The target was a LuxR family transcriptional regulator from Bacteroides, possibly just one domain of the protein. Its site was a largely hydrophobic patch where helices, strands and loops met, with polar side chains among them.

The target sequence: MEIAIINPDTLSAIGLKKLLSEISEEFIIRTFADYGTFADDTPDMYTWYFVSSQTYVLYNSFFLPRKEKTVILMHGIGLNTASGGNHILNIFLPEKMMKAELSKFFSDSIPLPPPHEEAELSAREIEVLVLITKGYINKEIADKLNISLTTVITHRKNITEKLGIKSVSGLTMYAVMNGYVEADRI

The starting minibinder, 68 residues long: DDDDDELFRALERFLKGPADDEDEFNRQFDRFIKLILKLSDPKVREEAFDLLAIIVLEFVDRIERRRQ

Folding the sequences together gives this model.
Amino acid sequence: MEIAIINPDTLSAIGLKKLLSEISEEFIIRTFADYGTFADDTPDMYTWYFVSSQTYVLYNSFFLPRKEKTVILMHGIGLNTASGGNHILNIFLPEKMMKAELSKFFSDSIPLPPPHEEAELSAREIEVLVLITKGYINKEIADKLNISLTTVITHRKNITEKLGIKSVSGLTMYAVMNGYVEADRI
Amino acid sequence: DDDDDELFRALERFLKGPADDEDEFNRQFDRFIKLILKLSDPKVREEAFDLLAIIVLEFVDRIERRRQ
């Protein structure tokens, strides 16, 4: 997975690169001090873009079409919620909270341990399945797992497609039969 | 300062305004970029760009909601 950081603030870029490396050692992270340097180096190849607000605004024609894979780095004043699949990171968050927010962007992209076959549910999909069987709604699932509502919806769709089971009752039976949930009259 | 305060008040009006015309939005957006780049204090410039980024995100969201 290739990640671009476009941020003229060198210390922030170094710190962000360090935090991203702690999430996954498989990330290939490239930093650019400005858009020009970034644009000269295959700008279309990256899976994720982490950009300063200034870069985003000045070069919005590149980043707006890529909003679902672009994270805007804000200085606290931008705590207002963005919508429509946009991503914002407040760079003044405490380190633990910042790592939690960063992890949410990659919850679907981080490779899982291989105890499961390719046709099987991923570890994250199993966590979602368990919460579905407990009766949590999508927003509650997102909150409990520290992932976006959109990510939860995607996981539910993938579960349904992989299992061929659309009903909550069918999903509950599957979870019990596979030992993901105890059979205590759920 | 007074000039900075006027800029942020204008940005807040831009954020709250019903700017559904893409051409008018783009004109105002470009105007604010030029105003922000003239700010001398780097921290004020950063805050202004944060707000302008939010404004474009809210505009795009508003346009997309109309399709529903």

Every structure and every verdict on binding here came from computation, not from experiment.

At the start, the binder's second and third helices lay across the target's Val57, and the third ran on past the target's Met74, His75 and Ile72. Each design added substitutions to the best sequence so far, which we will call the template.

With I54P + E64K, predicted affinity for the target fell sharply. The binder's Ile54 had rested against the target's Met74, and its Glu64 had formed a salt bridge with the target's Lys67. Now the binder could not be placed reliably. Proline probably disrupted the third helix, and lysine would face a like charge, but the two effects could not be separated.

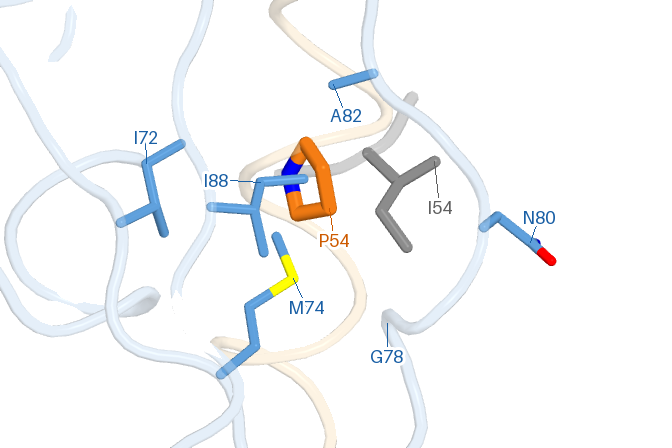
I54P near the target's Ile72, Met74 and Ile88, overlaid on the earlier pose, with the old side chain gray, the new one orange and target residues blue. Here and below, any dashes link polar atoms that lie close in one sampled model; the text follows the consensus of the predictions, so the two can differ.

In the presence of Q28L + L57I, modelled binding appeared unaffected, and the template stayed. Binder position 28 had no lasting contact either way. At binder position 57, isoleucine held the target's Ile72 and Asn86 but let go of Tyr56 and Ile88, suggesting some latitude in the shape of this hydrophobic side chain.

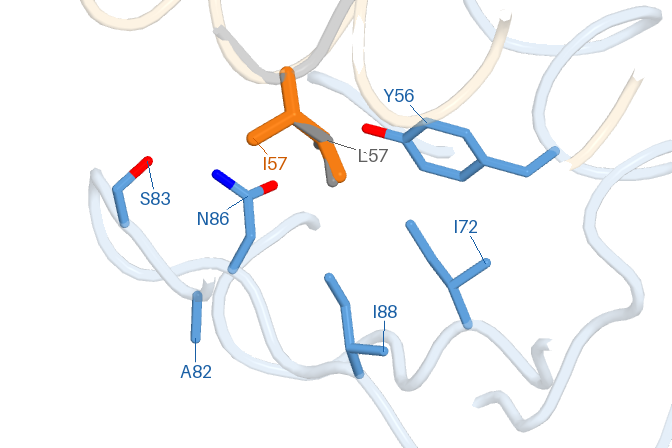
L57I beside the target's Tyr56, Ile72, Asn86 and Ile88.

For predicted binding, L52N + I54V was very harmful. The binder's Leu52 and Ile54 had covered the target's Val57 and Met74, and no dependable binding geometry emerged without them. A polar amide and a shorter side chain plausibly covered those greasy residues less well.

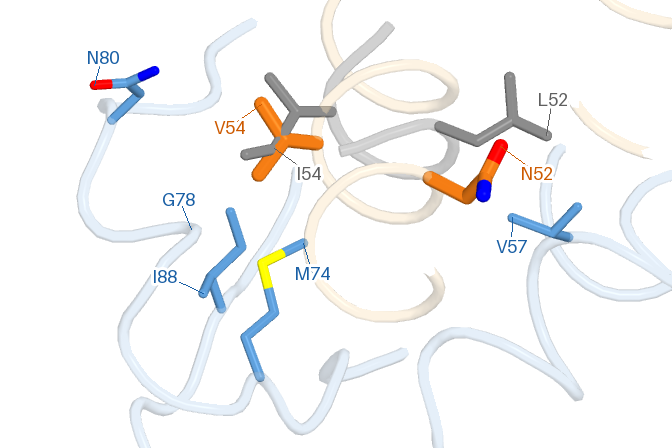
L52N + I54V overlaid on the earlier pose, near the target's Val57 and Met74.

Put simply, E6R + V60A made the binder stick more tightly in the model, and this design became the template. Binder position 6 stayed clear of the target. The binder's Val60 had grazed the target's Leu64 and Lys67, while alanine grazed only Leu64. The binder's Ile33 picked up the target's Leu58, but several contacts along the third helix were lost. Alanine favors helices, which may have helped, though the contacts did not explain the gain.

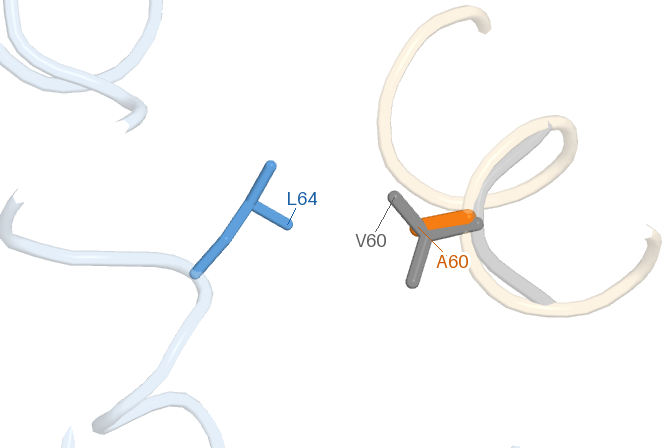
V60A beside the target's Leu64, with the old binder overlaid on the new pose.

Per the model, L37Q + F49W + L57I probably enhanced recognition of the target, and all three were carried into the template. The binder's Phe49 had lain against the target's Ser53, Gln54 and Val57; tryptophan kept these and reached Leu58 too. The binder's Gln37 was peripheral, and its Ile57 touched the same residues as the leucine it replaced. The larger ring was an appealing explanation, but it was never tested alone. The binder's Glu46 also now sat near the target's Asp9, a like charge.

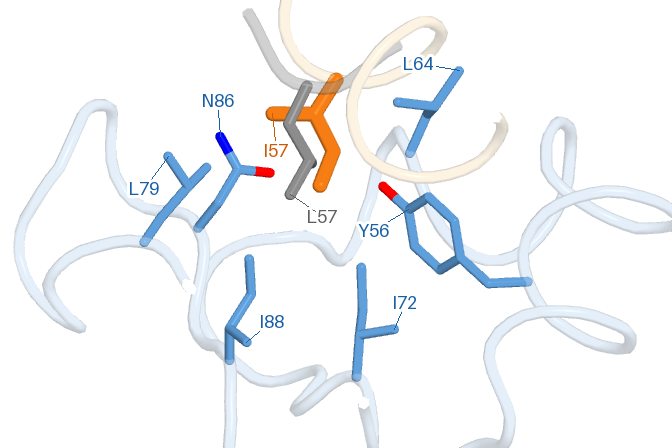
L57I among the target's Tyr56, Ile72, Asn86 and Ile88.

With S40K + E46A, predicted affinity stayed put, as did the template. Binder position 40, in a loop, made no regular contact. Alanine at binder position 46 removed the like charge near the target's Asp9 and still met His75, so that repulsion apparently cost little.

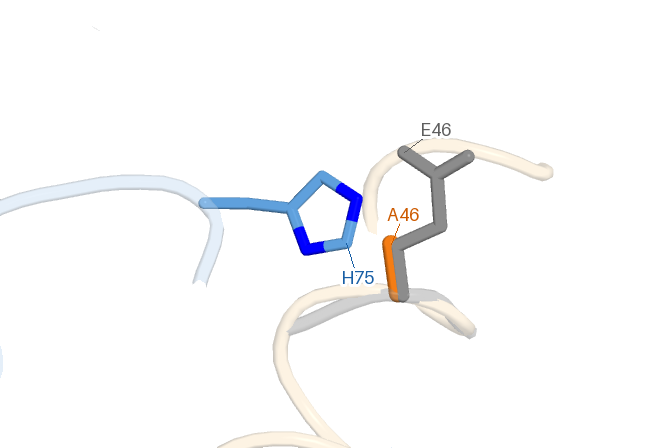
E46A next to the target's His75.

In the presence of F29Y + Q37H, computed binding looked much the same, and neither was kept. The binder's Tyr29 preserved the ring contact with the target's Val57 and added hydrogen bonds to that residue's backbone and to Asn60. The binder's His37 only brushed the target's Gln54. Hydrogen bonds at an exposed edge may simply replace those made with water.

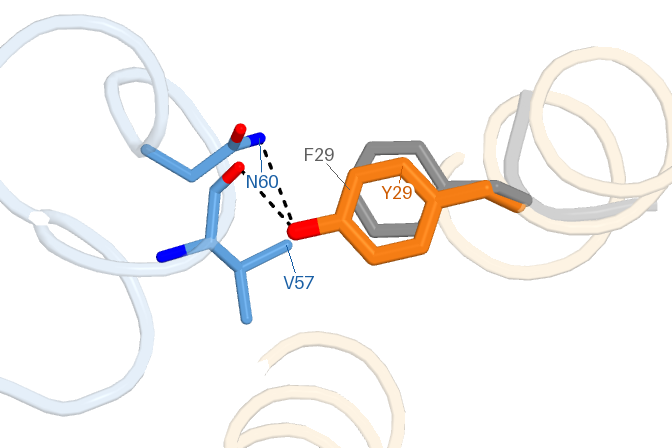
F29Y beside the target's Val57 and Asn60.

For modelled binding, K16A + A19P + E46A was inconsequential, leaving the template in place. Binder positions 16 and 19 lay off the interface. The pose moved, but the binder's Ala46 still touched the target's His75, and dropping the acid again brought no evident benefit.

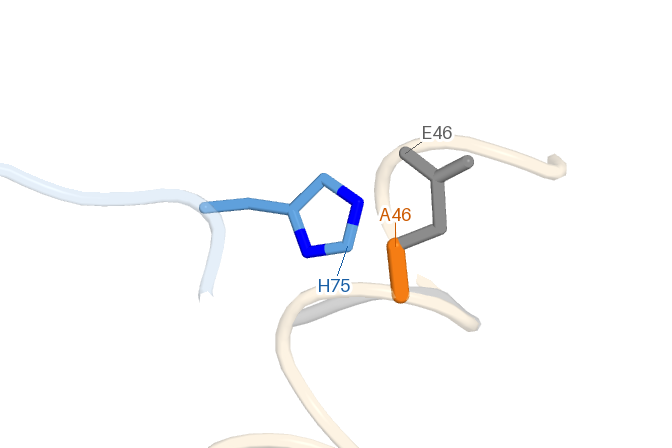
E46A and the target's His75, with the old binder overlaid on the new pose.

I33L + E46K + L52P, put simply, made the binder stick far less tightly in the prediction. The binder's Lys46 traded contact with the target's His75 for a salt bridge to Asp9, and its Leu33 kept the target's Val57 but lost Leu58. The binder's Pro52 still touched that valine, yet its Phe29 came away as the pose shifted. Proline lacks the backbone hydrogen a helix needs, making it the likeliest culprit.

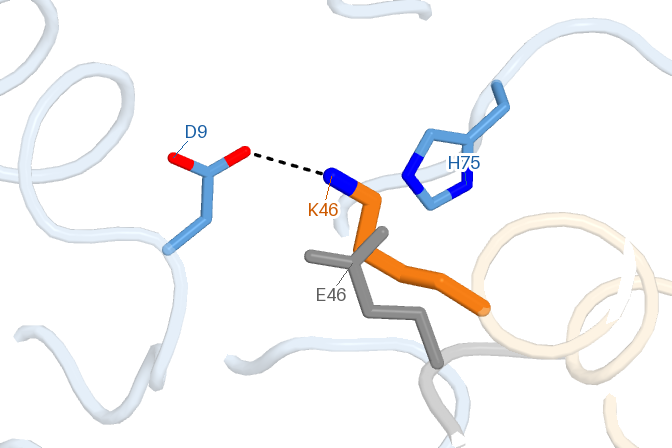
E46K with the target's Asp9 and His75.

Per the model, F8L + R13E + I54L probably left recognition intact, and the template was retained. Binder positions 8 and 13 did not engage the target. At binder position 54, leucine stayed on the target's Met74 and exchanged Met177 for Leu79. A hydrophobic side chain of the same size seemed to serve equally well.

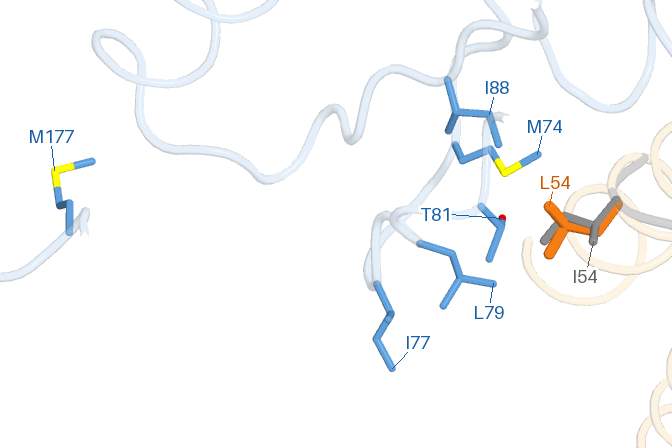
I54L near the target's Met74, Leu79 and Met177.

With N26Q + E46A, expected affinity held steady, so the template did too. Binder position 26 remained out of contact, and the binder's Ala46 again met the target's His75. The binder's Phe8 reached the target's Met173, and its Glu47 hydrogen bonded to the target's Ser167 and Ser169, without a noticeable payoff.

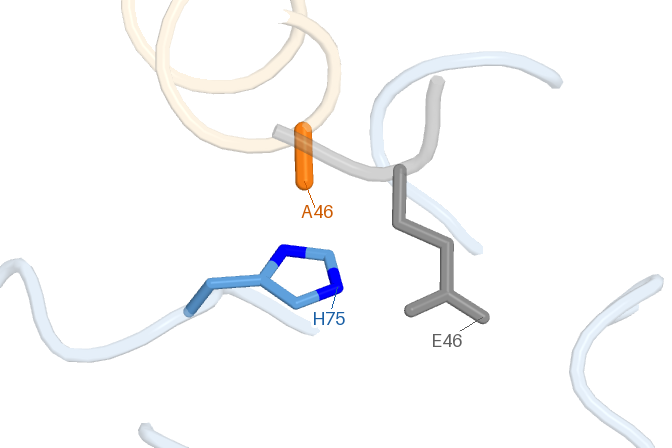
E46A alongside the target's His75.

In the presence of F29S + L52G + A53G, predicted binding was greatly diminished. The binder's Phe29 and Leu52 had both covered the target's Val57; serine lost it, and glycine hardly reached it. Glycine at binder position 53 gave up alanine's fit against the target's Ser53. The design probably suffered both from lost hydrophobic cover and from adjacent glycines loosening the helix.

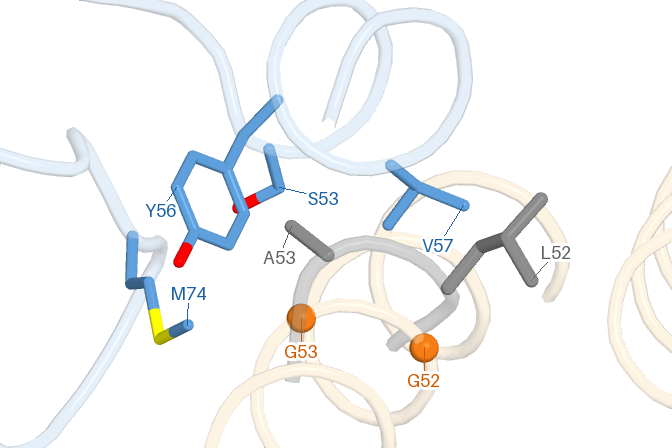
L52G + A53G facing the target's Ser53, Tyr56, Val57 and Met74.

For computed binding, F29I + D50N was harmful. Isoleucine at binder position 29 only skimmed the target's Val57, where the ring had sat firmly. The binder's Asp50 had hydrogen bonded to the target's Ser53 and to both the side chain and backbone of His75. Asparagine lost the bond to the histidine side chain. Either change could have accounted for the decline.

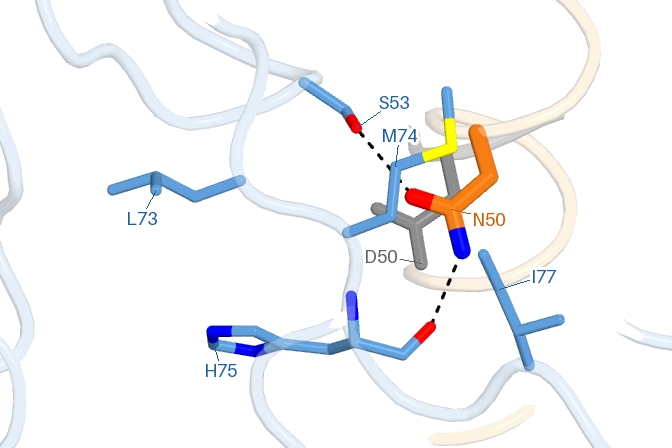
D50N among the target's Ser53, Met74 and His75.

Put simply, D50L + I57R + E64L was predicted to loosen the binder's grip severely. The binder's Leu50 still touched the target's Met74 but could make none of aspartate's hydrogen bonds. The binder's Arg57 abandoned the target's Tyr56 and Ile72 for a hydrogen bond to the Asn86 backbone, and its Leu64 forfeited the salt bridge to the target's Lys67. The pose shifted, plausibly because polar and hydrophobic groups now faced the wrong partners.

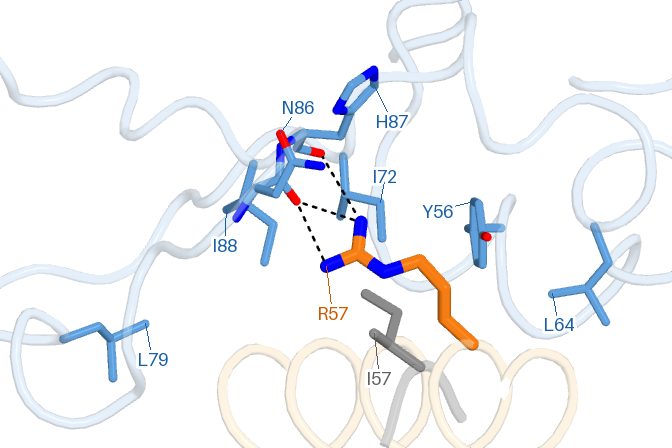
I57R near the target's Tyr56, Ile72 and Asn86.

Per the model, D50E + L52F + I57L probably impaired recognition badly. The binder's longer Glu50 kept its hydrogen bonds to the target's His75 but lost the one to Ser53. The binder's Phe52 stayed on the target's Val57, while its Leu57 moved from the target's Tyr56, Ile72 and Asn86 to His87 and Ile88. Leucine had served there earlier, so I would suspect the added length and bulk at binder positions 50 and 52.

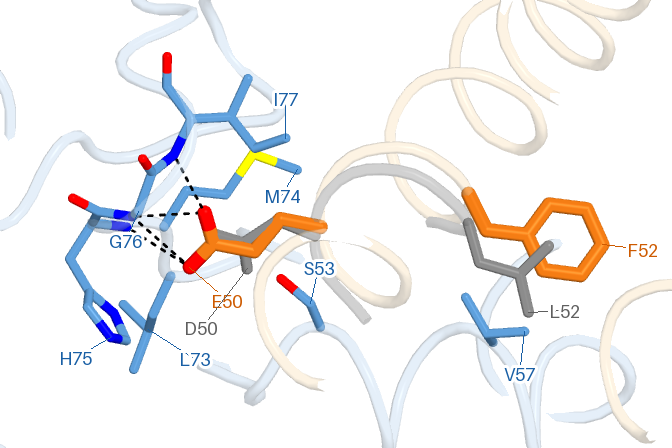
D50E + L52F by the target's Ser53, Val57, Met74 and His75.

With I33H + E46S + V56M, predicted affinity dropped steeply. The binder's His33 kept the target's Leu58 but lost Val57, and its Met56 left the target's Leu64 for Tyr56 and Val57 while retaining Asn60. The binder's Ser46 still met the target's His75. Since alanine had been tolerated at binder position 46, the disturbed hydrophobic fit seemed the more likely cause.

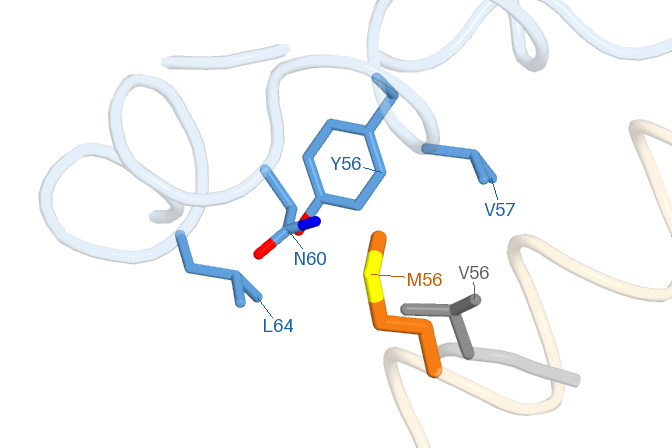
V56M among the target's Tyr56, Val57, Asn60 and Leu64.

In the presence of K16R + F29D, modelled binding appeared diminished. Binder position 16 had no persistent contact before or after. At binder position 29, aspartate made only glancing contact with the target's Val57 and Asn60. A small, charged side chain was presumably poor cover for the valine, consistent with the other designs that removed this ring.

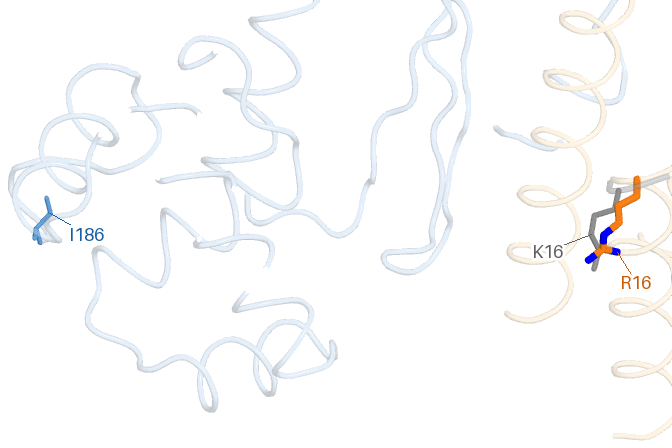
K16R with the target's Ile186.

The best design overall therefore carried E6R + L37Q + F49W + L57I + V60A. It was predicted to bind better than the starting design, with a confidently modelled interface.

Its sequence: DDDDDRLFRALERFLKGPADDEDEFNRQFDRFIKLIQKLSDPKVREEAWDLLAIIVIEFADRIERRRQ

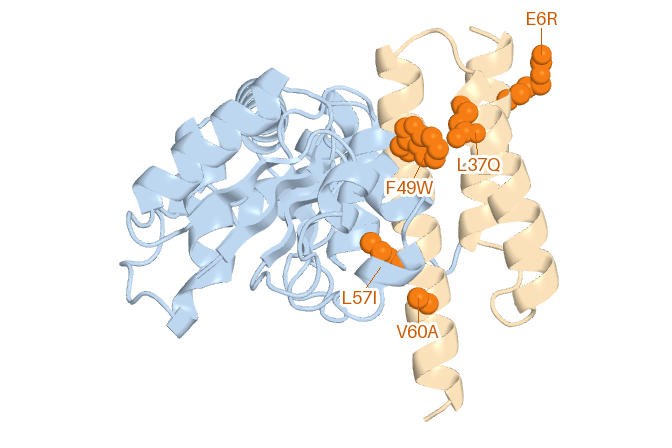
The final complex, with the target pale blue, the binder pale orange and side chains that differ from the start as orange spheres.

So what did this target want? The predictions favored hydrophobic cover around its Val57 and Leu58, supplied by the binder's aromatic ring at 29, Ile33, Trp49 and Leu52. They favored aspartate at binder position 50, bridging the target's Ser53 and His75. Further along the binder, they favored isoleucine or leucine at 54 against the target's Met74 and at 57 against its Ile72. The best design also had the binder's compact Ala53, Val56 and Ala60, and its Glu64 facing the target's Lys67.

Most substitutions came in groups, so individual preferences remained inferences. Still, the predictions argued against proline or glycine in the third helix, against small or polar replacements in the hydrophobic contacts, and against extra bulk at binder positions 50, 52 and 56. Added hydrogen bonds at the rim and removal of the charge at binder position 46 brought no predicted gain.